# A minibinder against a thioredoxin domain-containing protein

Arg99 sits in a loop of the target, a thioredoxin domain-containing protein from Pseudomonadota, between Pro98 and Arg100. Helices 2 and 3 of an 87-residue minibinder both touch this arginine, and the site continues along the target's Arg114–Val116 strand to Gln123. All structures and binding effects described here are computed, not measured.

Target sequence: MKRRHFLAAAGVAALVPFHAMAAEFVEYEPGVIEAALNDGKTVFVDYSATWCGTCKRQERVINALRSADPTYDSAMTFVKVDWDTYKTHEVAVFRDIPRRSTLIVLRGEEELGRVVAGTSESQIKALMDKGL

Starting binder: MSLVERLSAEAVELFMRLARAALARDPSESYYDKAFEDSRNDAFDELVAKLEDNGLEDAELHLAVFKRFHRRVKRRYRRYVRELAAQ

Modelled complex:
């Protein structure tokens, strides 16, 4: 009796959004961004350090948005560039990345937007939406 | 003075406090670039937090503010480092 009652609640789950599909960030290695762009993908790039509180706040916002709307993962590849490793490499220098906590969206040969140090949902969503 | 100008000026002074403290702890010339970058980034994080608290959440605004802030703190820092070298 009680087990069938709990199983009948499964009808409520029929409207559950598909949250489990939010992917981790692809860890940057030289060539990863270029390959994705050449394959026609839009790339969201997160310049981040593991010790960086602002970076962690940004990443919480990004991942919450990805979990709530799977369109973001369908539309773009999310790449994390370790700032401590790559801040002097061409991936940062040639793109004029001024600091950790910088987020950019790339398509083809264009940068569609960037956020520098901002952590608000509205600002980060506006950037991610440019990739759609 | 606009709100953005006032908050930016406060962040420049915060930068100077952070930079002086950093160089007091480690006055090595090899630390100068890291001391600058850490102090600039910490002061700018505070500036952005205050801009966001006041409803100023536009990324284009933040980018423009960062570019001006960076120039101002770089100029102040170069002057301060020269003054240290003259002591």
């Amino acid at each position: 009796m009680k087990r069938r009652h709990f199983l009948a609640a499964a009808g409520v789950a029929a409207l559950v959004p598909f949250h489990a599909m939010a992917a981790e960030f692809v860890e940057y290695e030289p060539g990863v961004i270029e390959a994705a762009l050449n394959d026609g993908k839009t790339v969201f790039v997160d310049y981040s350090a593991t010790w960086c509180g602002t970076c962690k706040r940004q990443e919480r916002v990004i991942n919450a948005l990805r979990s709530a709307d799977p369109t973001y993962d369908s539309a773009m590849t999310f790449v994390k560039v370790d700032w401590d490793t790559y801040k002097t490499h061409e991936v940062a220098v040639f793109r004029d990345i001024p600091r950790r906590s910088t987020l950019i969206v790339l398509r083809g040969e264009e940068e569609l937007g960037r956020v520098v140090a901002g952590t608000s949902e509205s600002q980060i969503k506006a950037l991610m939406d440019k990739g759609l | 003075m606009s709100l953005v100008e006032r908050l930016s000026a406060e962040a420049v002074e915060l930068f100077m406090r952070l930079a002086r403290a950093a160089l007091a702890r480690d006055p090595s010339e090899s630390y100068y670039d890291k001391a600058f970058e850490d102090s600039r980034n910490d002061a700018f994080d505070e500036l952005v937090a205050k801009l966001e608290d006041n409803g100023l959440e536009d990324a284009e605004l933040h980018l423009a503010v960062f570019k001006r802030f960076h120039r101002r703190v770089k100029r102040r820092y170069r002057r301060y480092v020269r003054e240290l070298a003259a002591q």

Each design mutates one binder residue and is compared with the parent sequence, the best design so far.

## Phe66Tyr

Phe66, in helix 3, rests against the target's Pro98, Arg99 and Val116. With tyrosine, the design ranks lower. The ring keeps its neighbours and hydrogen bonds to the Pro98 backbone, but binder Arg40 loses its own bond there, suggesting that the two compete.

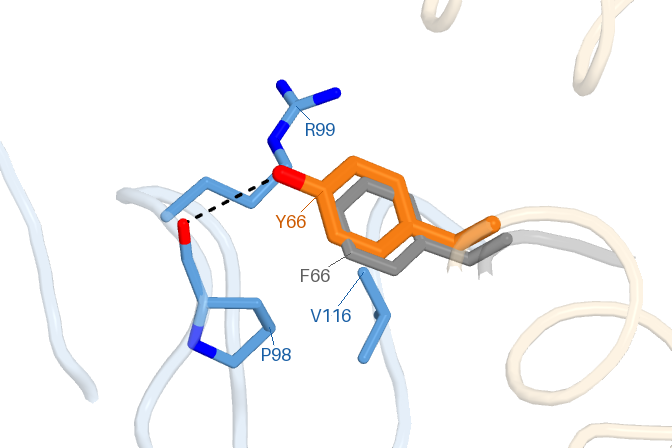
Phe66Tyr beside Pro98, Arg99 and Val116, with the old side chain gray, the new one orange and target residues blue. In every panel, a dashed line is a polar contact in that particular model; the text goes by what most predictions agree on, which may be fewer bonds.

## Asp45Val

Asp45, in helix 2, forms a salt bridge with target Arg99 and a hydrogen bond with target Thr54. Valine is predicted to destabilize the complex greatly. No reliable binding mode emerges, probably because a hydrocarbon side chain can make neither interaction.

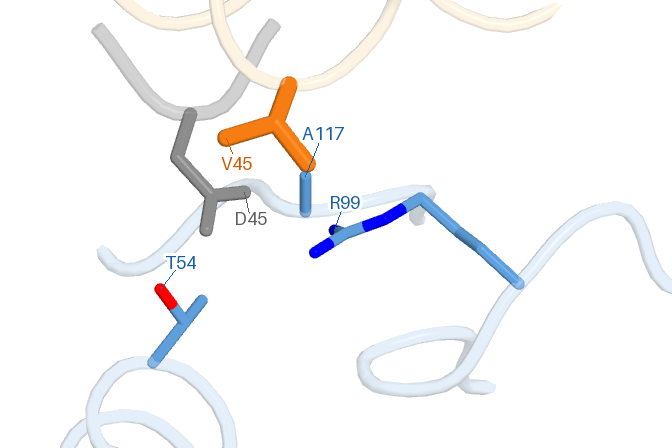
Asp45Val with target Thr54, Arg99 and Ala117.

## Asp45Asn

Asparagine offers target Thr54 and Arg99 the shape of aspartate without its charge. The predicted effect is strongly negative, and the binder's placement is again uncertain. So close a substitution points to the importance of the charge itself.

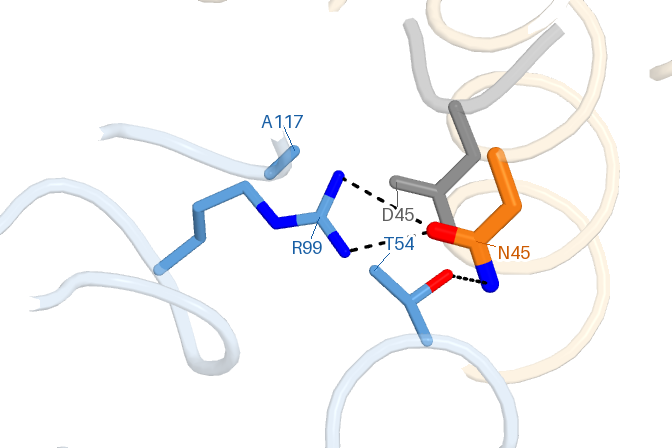
Asp45Asn with target Thr54, Arg99 and Ala117.

## Ala59Lys

Ala59, in helix 3, lies against target Gln123. The lysine design is far inferior by the score and yields no dependable complex. A long, charged side chain may not fit where a methyl group does.

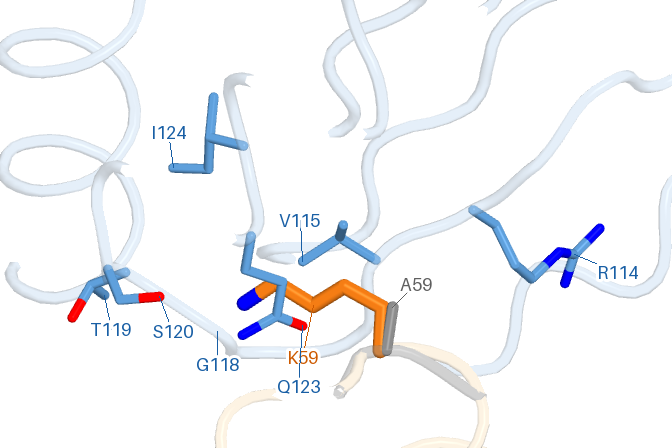
Ala59Lys overlaid on the parent's pose, near target Arg114, Val115, Thr119 and Gln123.

## Glu57Leu

Glu57, in the loop between helices 2 and 3, touches target Ser120 and hydrogen bonds to Ser122, while its backbone bonds to Gln123. Leucine ranks far lower. The binder cannot be placed with confidence, perhaps because leucine offers these serines no polar partner.

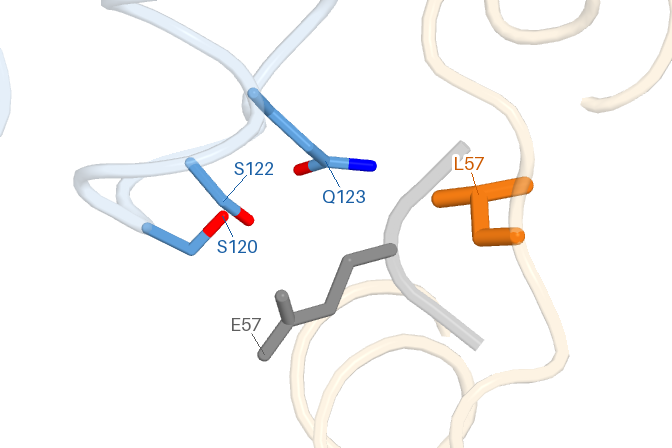
Glu57Leu with target Ser120, Ser122 and Gln123.

## Glu57Arg

Arginine keeps a polar group at the position facing the two target serines, but reverses its charge. The predicted effect is negative. Only the backbone bond to target Gln123 survives, so polarity alone seems insufficient to replace glutamate.

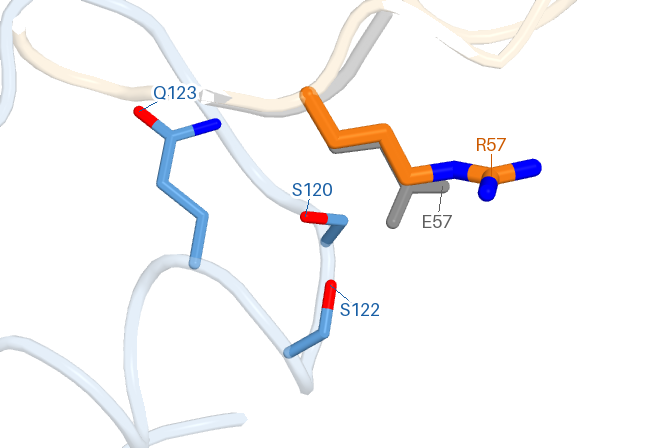
Glu57Arg with target Ser120, Ser122 and Gln123.

## Phe66Ser

Serine removes the ring that covers target Pro98, Arg99 and Val116. This design ranks far lower, with no well-defined binding mode. Loss of nonpolar packing is the likely cause.

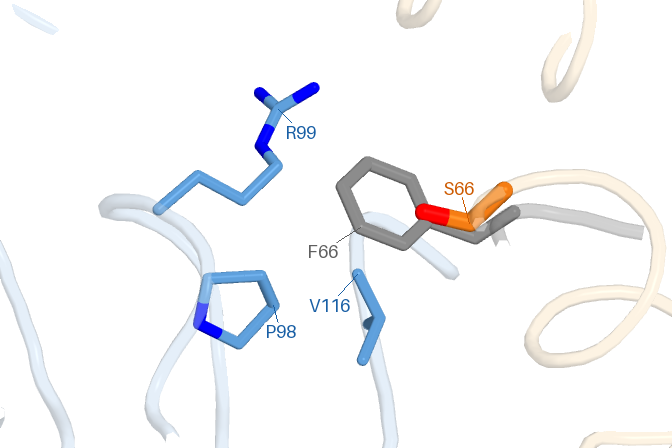
Phe66Ser with target Pro98, Arg99 and Val116.

## Asn41Asp

Asn41, in helix 2, lies against target Arg99 and Arg100. Aspartate is predicted to stabilize the complex greatly, and the mutation enters the parent sequence. Asp41 keeps the packing and forms salt bridges with both arginines, although binder Glu52 loses a hydrogen bond to target Gln123. The gain probably comes from adding a complementary charge with almost no change in shape.

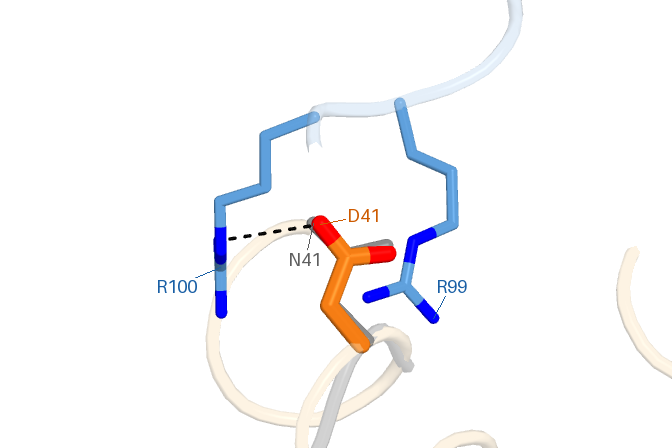
Asn41Asp with target Arg99 and Arg100.

## Asp45Ser

With Asp41 in place, serine replaces the aspartate that engages target Thr54 and Arg99. The result is far inferior by the score. Ser45 hydrogen bonds to both but cannot form the salt bridge, and helix 3 loses contacts with target Arg114 and Val116. Together with valine and asparagine, this suggests that position 45 needs its own negative charge.

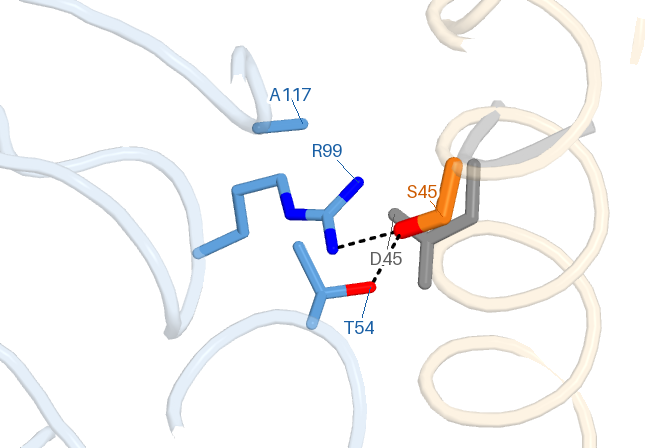
Asp45Ser with target Thr54, Arg99 and Ala117.

## Leu63Tyr

Leu63, in helix 3, leans on target Arg114. The predicted effect of tyrosine is positive, and it joins Asp41 in the parent sequence. Tyr63 retains that contact, adds a hydrogen bond to Arg114 and reaches Val116, while binder Ala59 now touches target Val115. Fuller coverage of the strand apparently outweighs contacts lost at target Ala117 and Thr119.

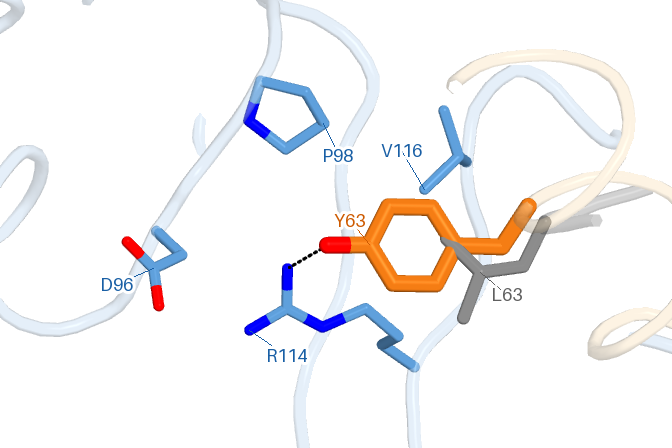
Leu63Tyr with target Asp96, Pro98, Arg114 and Val116.

## Asp41Leu

Leucine replaces the aspartate that bridges target Arg99 and Arg100. The design ranks far lower and has no trustworthy predicted arrangement. A nonpolar group presumably leaves both arginines without this charged partner, consistent with the advantage of aspartate over asparagine.

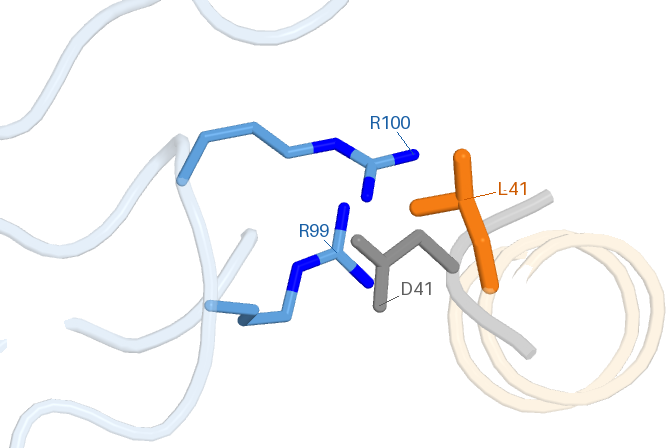
Asp41Leu with target Arg99 and Arg100.

## Tyr63Trp

Tyr63 covers target Arg114 and Val116 and hydrogen bonds to the arginine. Tryptophan ranks about level, so tyrosine stays. The larger ring lacks the hydrogen bond but extends to target Asp96 and Pro98, and the extra packing may compensate.

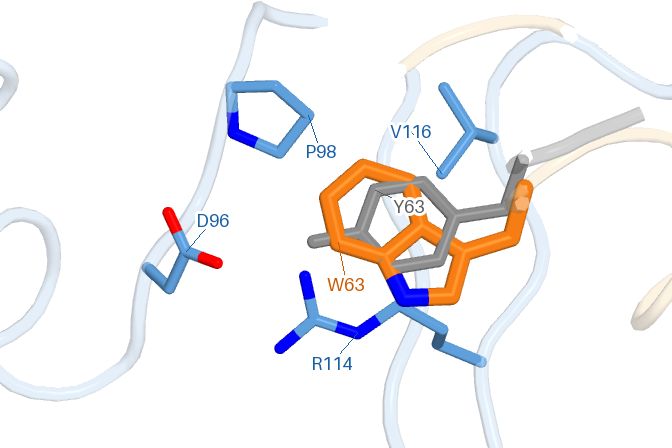
Tyr63Trp with target Asp96, Pro98, Arg114 and Val116.

## Glu52Ile

In the parent sequence, Glu52 of helix 2 only grazes target Gly118, Thr119, Ser120 and Gln123. The predicted effect of isoleucine is neutral, and it is not kept. Ile52 rests on Ser120, apparently exchanging one marginal interaction for another.

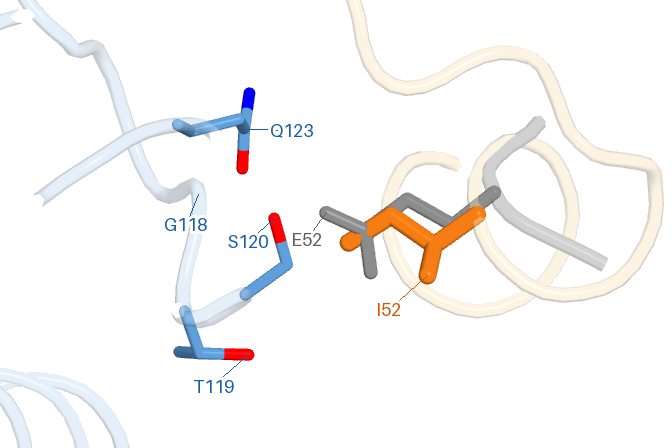
Glu52Ile with target Gly118, Thr119, Ser120 and Gln123.

## Val73Thr

Val73, in helix 3, makes no consistent contact with the target. Threonine is comparable by the score, and valine remains. The new residue also has no steady partner on the target, which probably explains the indifference.

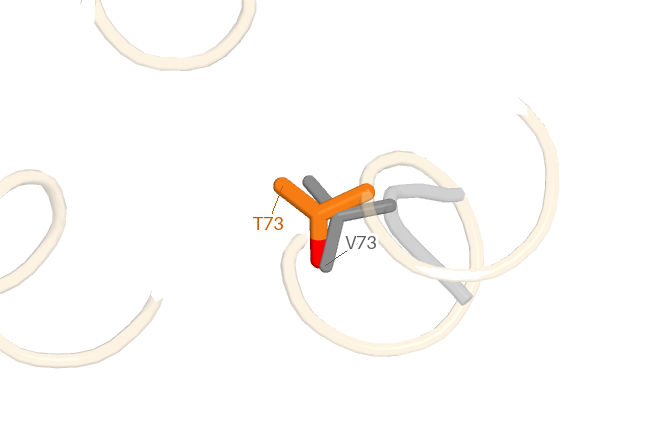
Val73Thr, with no target residue near enough to draw.

## Glu52Tyr

Tyrosine puts a ring where Glu52 brushes the target's Gly118–Ser120 loop and Gln123. The ranking hardly moves, and the parent sequence stands. Tyr52 touches Ser120, while binder Glu57 loses its bond to target Ser122. Position 52 appears to tolerate quite different chemistry.

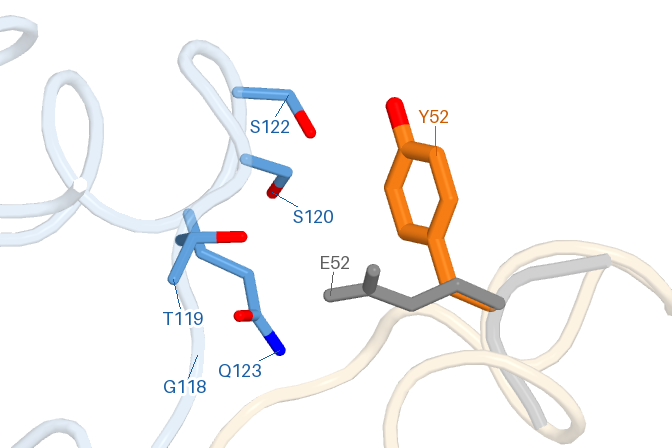
Glu52Tyr with target Gly118, Thr119, Ser120, Ser122 and Gln123.

## Phe66Met

Methionine substitutes a flexible nonpolar chain for the ring on target Pro98, Arg99 and Val116. It is predicted to destabilize the complex markedly. Met66 reaches Pro98 and Val116 but not Arg99. Given the tyrosine and serine results, this patch seems to prefer a flat ring without a hydroxyl.

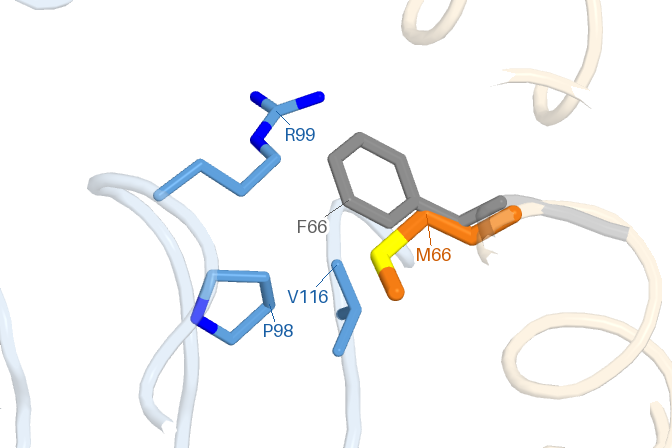
Phe66Met with target Pro98, Arg99 and Val116.

## Phe44Leu

Phe44, in helix 2, sits against target Ala117. The predicted effect of leucine is strongly negative. Leu44 touches target Arg99 instead, and binder Phe66 and Asp45 lose their packing against Arg99 and Thr54 respectively. Other binder residues regain contacts at Ala117 and Thr119, but the ring may be needed to hold the centre of the interface in position.

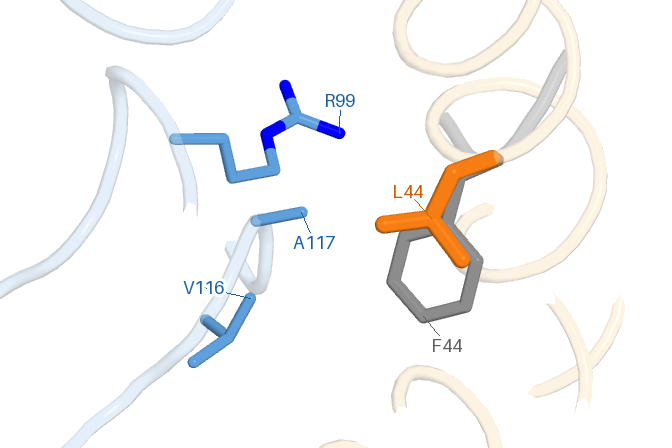
Phe44Leu with target Arg99, Val116 and Ala117.

## What the target wants from a binder

The best design is Asn41Asp + Leu63Tyr, which ranks far higher than the starting binder and has a confidently predicted interface.

Final binder: MSLVERLSAEAVELFMRLARAALARDPSESYYDKAFEDSRDDAFDELVAKLEDNGLEDAELHYAVFKRFHRRVKRRYRRYVRELAAQ

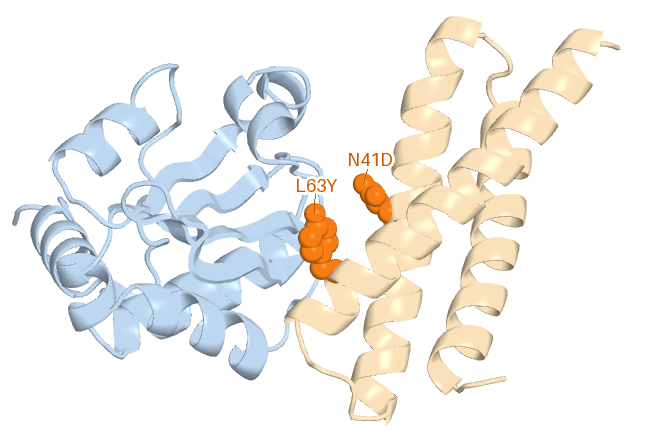
The final complex, with the target pale blue, the binder pale orange and the side chains of Asn41Asp + Leu63Tyr as orange spheres.

The predictions favor negative charge on helix 2, facing the target's Arg99 and Arg100. Aspartate is preferred at both 41 and 45, where every neutral alternative tried ranks far lower. Binder Glu37 and Asp38 add modelled salt bridges to target Lys87 and Arg100, though their contributions are untested.

Beside these charges, the predictions favor aromatic packing: phenylalanine at 44 and 66, and tyrosine or tryptophan at 63 against the target strand. Near target Ser122 and Gln123, they favor glutamate at 57 and a small alanine at 59. Positions 52 and 73 tolerate the mutations tried, without gain.

The changes predicted to weaken binding are neutralizing either central aspartate, removing either phenylalanine ring, adding a hydroxyl to Phe66, placing leucine or arginine at 57, and introducing lysine at 59.